Q: How does a binder grip a patch of greasy helical side chains bordered by glutamates and a glycine-rich loop? That is the problem posed by this CopG family transcriptional regulator from Deinococcus.

The target sequence is: MTQVKFGRHLHEKPPFEINDLTFSGLPLSLAEERRLATSGEGETEADLMNAVLDALAEVLNARAQGRHVDAGWLTENLAPADVEGILDYLRTGTAS

The starting nanobody is: EVQLVESGGGLVQAGGSLRLSCVASGISLSKFLMAWYRQPPGNERDWVATINEFGTRYADSVKGRFTVSRDNAKNTLYLQMNSLEPEDTATYYCWDVLYDIWGQGTLVTVSS

A: It has to cover hydrocarbon without stranding polar groups. Every structure and outcome here is computed by a model, with no binding measurements behind it. Mutations always refer to the binder, and numbering runs sequentially along each chain, not by an antibody scheme.

Q: Take the start as the incumbent. What's the predicted effect of Glu53Leu on binding?

A: Neutral. This CDR2 glutamate pairs with target Arg91 but sits near the like-charged Asp88, whereas leucine simply rests against Arg91. Losing an attraction and a repulsion together may even out. The incumbent stays.

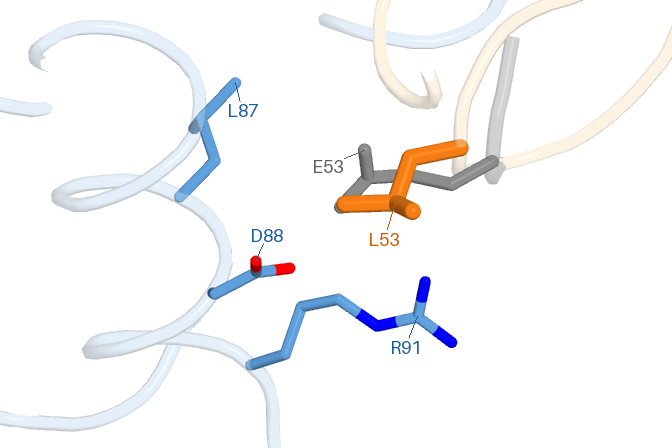
Glu53Leu, with the old side chain gray, the new one orange, and target Leu87, Asp88 and Arg91 blue. The close-ups each come from a single predicted structure, whose polar contacts are dashed; some don't hold up in repeat predictions, and the text doesn't count them.

Q: Does Phe32Met/Gly55Lys/Tyr58His bind less or more avidly than the incumbent?

A: Less avidly, by prediction, so it is set aside. In CDR1, methionine keeps the ring's contacts with target Val52 and Leu87 but loses Val83. In CDR2, lysine gains a salt bridge to target Glu41, which the old tyrosine grazes and histidine leaves. No single mutation can be blamed.

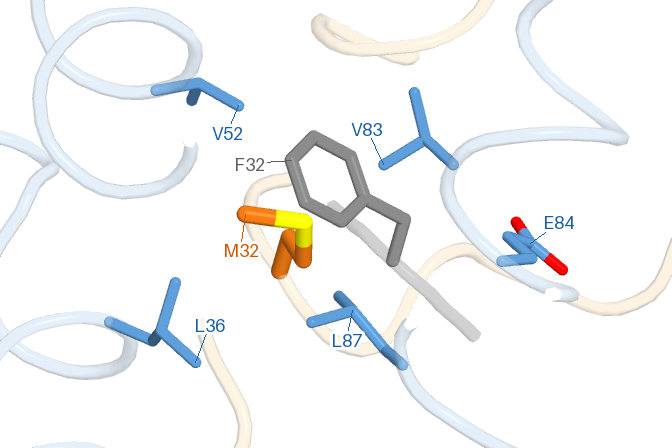
Phe32Met beside target Val52, Val83 and Leu87.

Q: Does Arg57Asn favour or disfavour binding?

A: It favours binding in the model and becomes the incumbent. This CDR2 residue gives up its salt bridge to target Glu41, still touches that side chain, and hydrogen-bonds to the target backbone at Ala37. A short polar group may serve better here than an exposed ion pair.

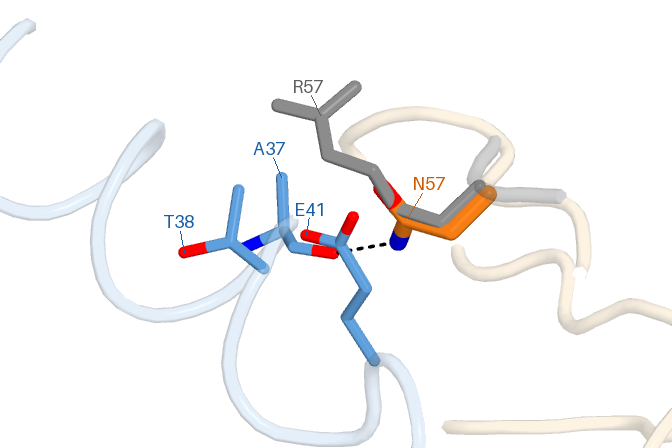
Arg57Asn with target Ala37, Thr38 and Glu41.

Q: I'm tempted to drop Ser30Gly/Phe54His/Tyr99Trp. Would I miss a better binder?

A: No, drop it; predicted binding declines sharply. The model cannot place this candidate reliably, so only the old contacts are known. Binder Ser30 and Tyr99 hydrogen-bond to target Glu84, while binder Phe54 lies against target Leu28, Glu33, Leu36 and Ala37. Histidine may be too polar for that patch.

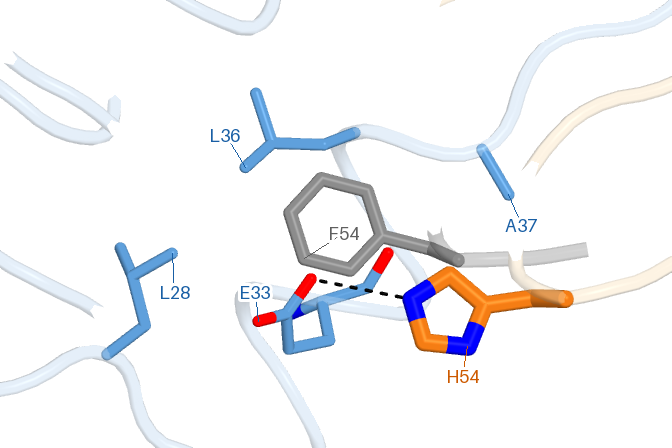
Phe54His with target Leu28, Glu33, Leu36 and Ala37.

Q: What's the expected effect of Phe32His?

A: Positive, and it is carried forward. The CDR1 ring exchanges packing against target Val52, Val83 and Leu87 for a hydrogen bond to Glu84. Binder Tyr37 and Thr50 also find new backbone partners in the target loop, so the benefit may partly reflect a resettled interface.

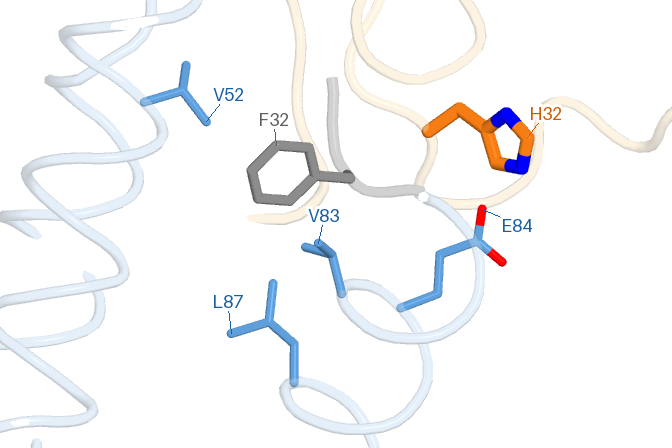
Phe32His near target Val52, Val83, Glu84 and Leu87.

Q: Is Gly55Ala/Trp95Tyr/Leu98Phe a less or more avid binder?

A: Far less avid, the model says, and it is not kept. Alanine reaches target Arg34. In CDR3, tyrosine touches target Glu45 as tryptophan does, while phenylalanine trades target Pro80 for Val52. Both new bonds to the target loop disappear, perhaps because the altered bulk shifts the binder.

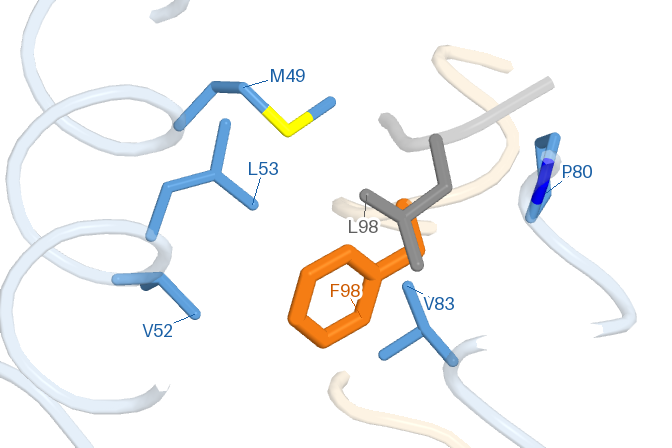
Leu98Phe among target Met49, Val52, Pro80 and Val83.

Q: Comment on whether Glu53Arg favours binding or disfavours it.

A: It does neither in the prediction, so the incumbent stands. Arginine replaces the salt bridge to target Arg91 with bridges to Glu84 and Asp88, and leans on Leu87. The charges look better matched, so the contacts don't explain the tie.

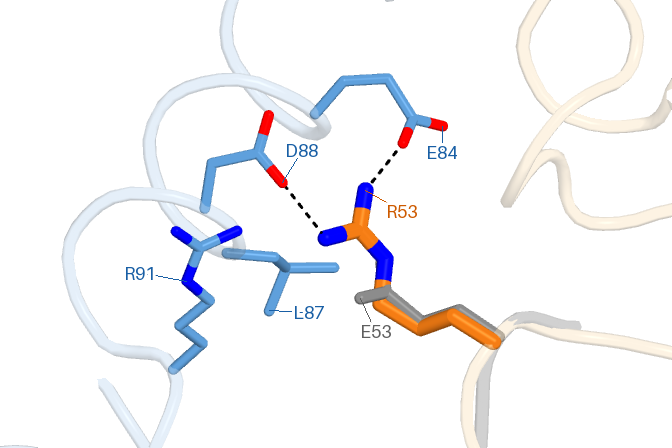
Glu53Arg with target Glu84, Leu87, Asp88 and Arg91.

Q: Would dropping Lys31Asn/Leu33Ile/Phe54Met cost me a better binder?

A: No, drop it; computed binding falls steeply. Asparagine forfeits lysine's salt bridge to target Asp88, and methionine loses the ring's hold on target Leu28 and Leu36. Isoleucine preserves the contact with target Val52. Either loss could matter.

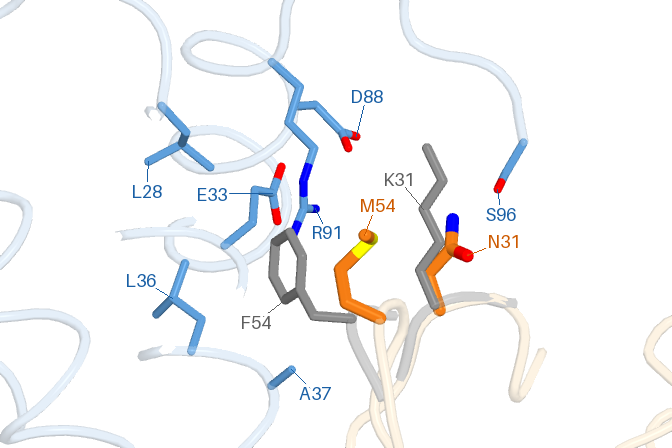
Phe54Met and Lys31Asn with target Leu28, Leu36, Asp88 and Arg91.

Q: Briefly, what's the predicted effect of His32Arg/Phe54Glu/Asn57Lys?

A: Strongly negative, leaving the incumbent in place. Arginine and lysine form salt bridges to target Glu84 and Glu41, respectively. But glutamate abandons target Leu28 and Leu36 and brings its charge close to Glu33, a plausible cost, though not one isolated here.

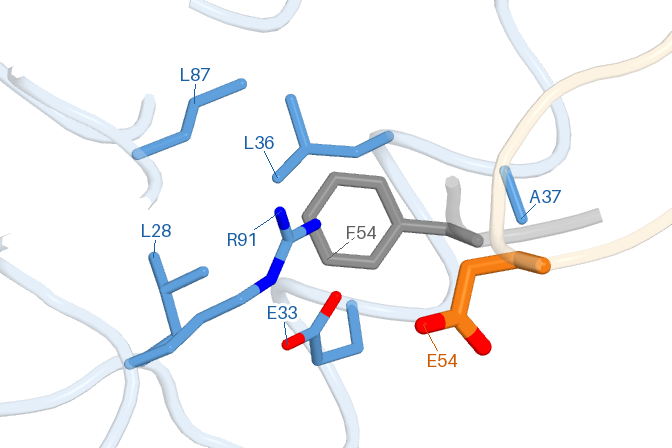
Phe54Glu facing target Leu28, Glu33, Leu36 and Ala37.

Q: Does Leu33Gly/Asn52Asp/Leu98Pro bind less or more avidly?

A: Much less avidly, by prediction, with no dependable pose, and it is discarded. In the incumbent, the two leucines cover target Val52, Met49, Pro80 and Val83, and the asparagine bonds to the backbone of target Leu36. Glycine removes a side chain, aspartate a hydrogen-bond donor, and proline backbone freedom; any could contribute.

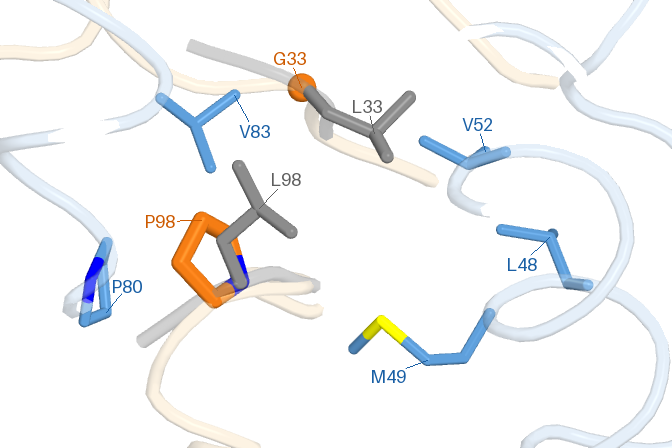
Leu98Pro and Leu33Gly, overlaid on the earlier design's pose, with target Met49, Val52, Pro80 and Val83.

Q: Is binding favoured or disfavoured by Asn57Thr/Trp95Asn/Val97Leu?

A: Heavily disfavoured in the model, so nothing carries forward. Threonine moves the backbone bond from target Ala37 to Gly40, and leucine retains valine's contacts while adding target Glu45. Asparagine, unlike tryptophan against Glu45, finds no steady partner. Losing that broad CDR3 ring may be the cost.

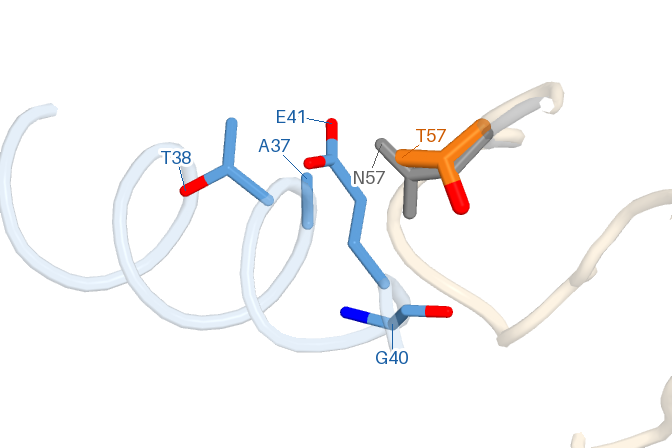
Asn57Thr beside target Ala37, Thr38, Gly40 and Glu41.

Q: Suppose I drop Leu33Phe/Thr50Tyr/Glu53Arg. Would I miss a better binder?

A: Yes, keep it; it is predicted to bind better and becomes the incumbent. Phenylalanine extends from target Val52 to Val83 and Leu87, the patch that binder position 32 has vacated. In CDR2, tyrosine swaps a backbone bond to target Gly40 for a bond to Ser39, and reaches Leu48 and Val52. Arginine pairs with target Asp88. Since Glu53Arg alone is neutral, the rings probably contribute, but their shares cannot be separated.

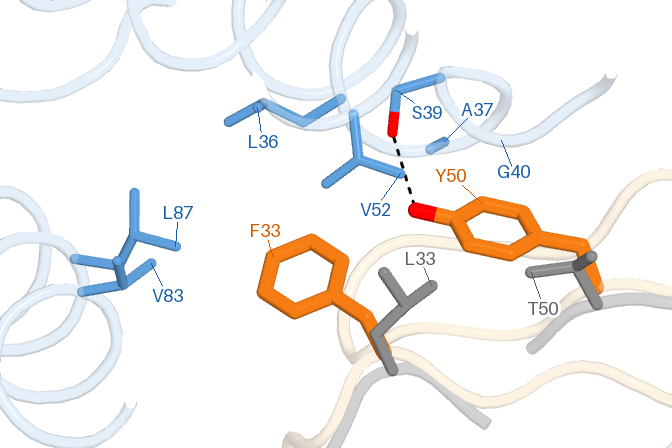
Thr50Tyr and Leu33Phe with target Ser39, Gly40, Val52, Val83 and Leu87.

Q: What's the modelled effect of His32Tyr, in short?

A: Strongly negative, so histidine stays. Tyrosine still hydrogen-bonds to target Glu84, so that bond alone is not enough. Binder Phe54, Asn57 and Tyr99 each lose a contact, and binder Arg53 nears the like-charged target Arg91. The larger ring may unsettle its neighbours.

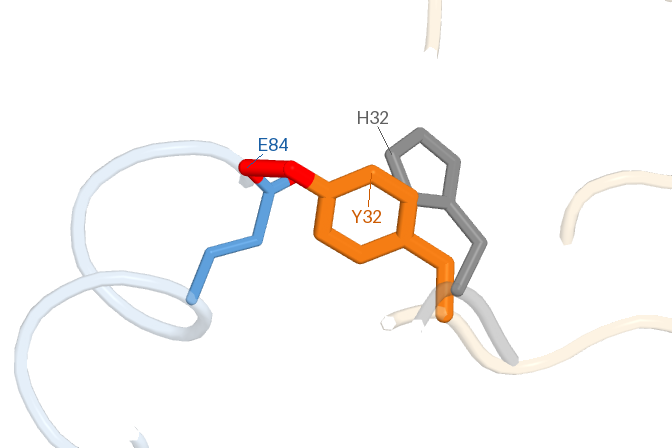
His32Tyr next to target Glu84.

Q: Does Tyr99Phe bind less or more avidly than the incumbent?

A: About equally avidly, as computed, and tyrosine is retained. The CDR3 ring still meets target Pro80 but loses its packing and hydrogen bond with Glu84, suggesting that those add little.

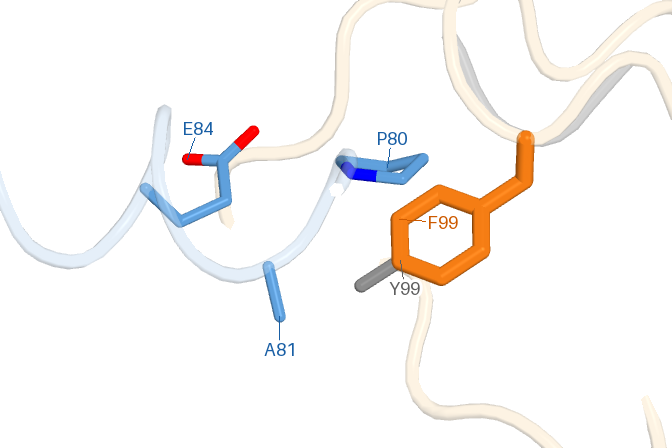
Tyr99Phe with target Pro80, Ala81 and Glu84.

Q: Does Phe33Arg favour or disfavour binding?

A: It greatly disfavours predicted binding and is rejected. Arginine gains a salt bridge to target Glu84 but gives up Val52, Val83 and Leu87, while binder His32 and Tyr50 lose their hydrogen bonds. An ion pair seems a poor substitute for covering this nonpolar patch.

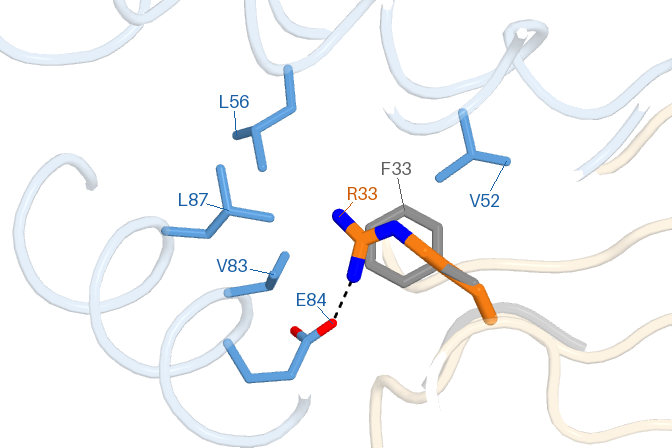
Phe33Arg among target Val52, Val83, Glu84 and Leu87.

Q: If I drop Val97Gly, do I miss a better binder?

A: No, drop it; expected binding is far weaker. This CDR3 valine nestles against target Leu48 and Met49, and with glycine the model settles on no trustworthy arrangement. Lost packing, a floppier loop or both may be responsible.

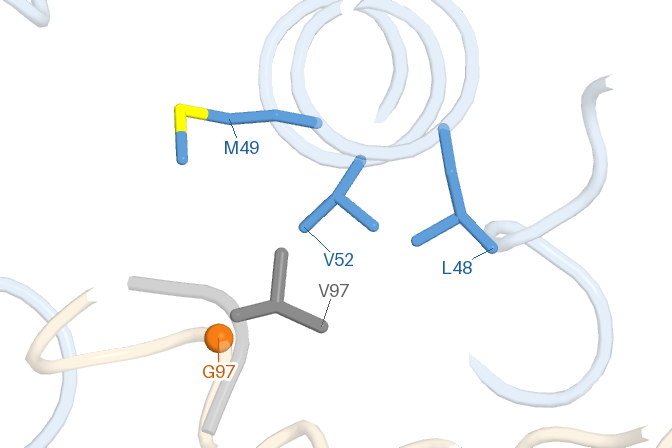
Val97Gly, superposed on the earlier design's pose, with target Leu48, Met49 and Val52.

Q: Which candidate comes out best overall?

A: The one carrying Phe32His/Leu33Phe/Thr50Tyr/Glu53Arg/Arg57Asn. It is predicted to bind far better than the start, with a confidently modelled interface.

Its sequence is: EVQLVESGGGLVQAGGSLRLSCVASGISLSKHFMAWYRQPPGNERDWVAYINRFGTNYADSVKGRFTVSRDNAKNTLYLQMNSLEPEDTATYYCWDVLYDIWGQGTLVTVSS

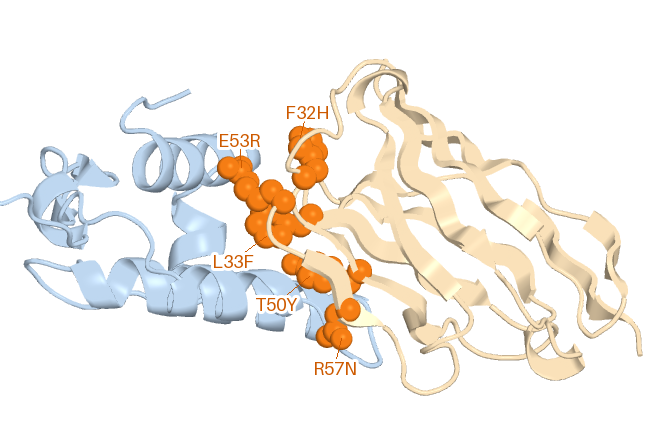
The whole final complex, target pale blue and binder pale orange, with side chains that differ from the start as orange spheres.

Q: So what does this target want from a binder?

A: The predictions favour nonpolar cover for its helices. The clearest cases are binder Phe33, over target Val52, Val83 and Leu87, and binder Val97, against target Leu48 and Met49. They also point to the binder's aromatic Tyr50, Phe54 and Trp95 and aliphatic Leu98, though only through combined mutations.

Around that core, they favour modestly sized polar residues on the binder: His32 facing target Glu84, and Asn57 near target Thr38. Binder position 53 tolerates either charge or leucine, and position 99 can spare its hydroxyl.

They argue against tyrosine at binder position 32, and against shrinking or charging the nonpolar core. Despite the target's many acidic residues, extra salt bridges are no dependable route to stronger predicted binding.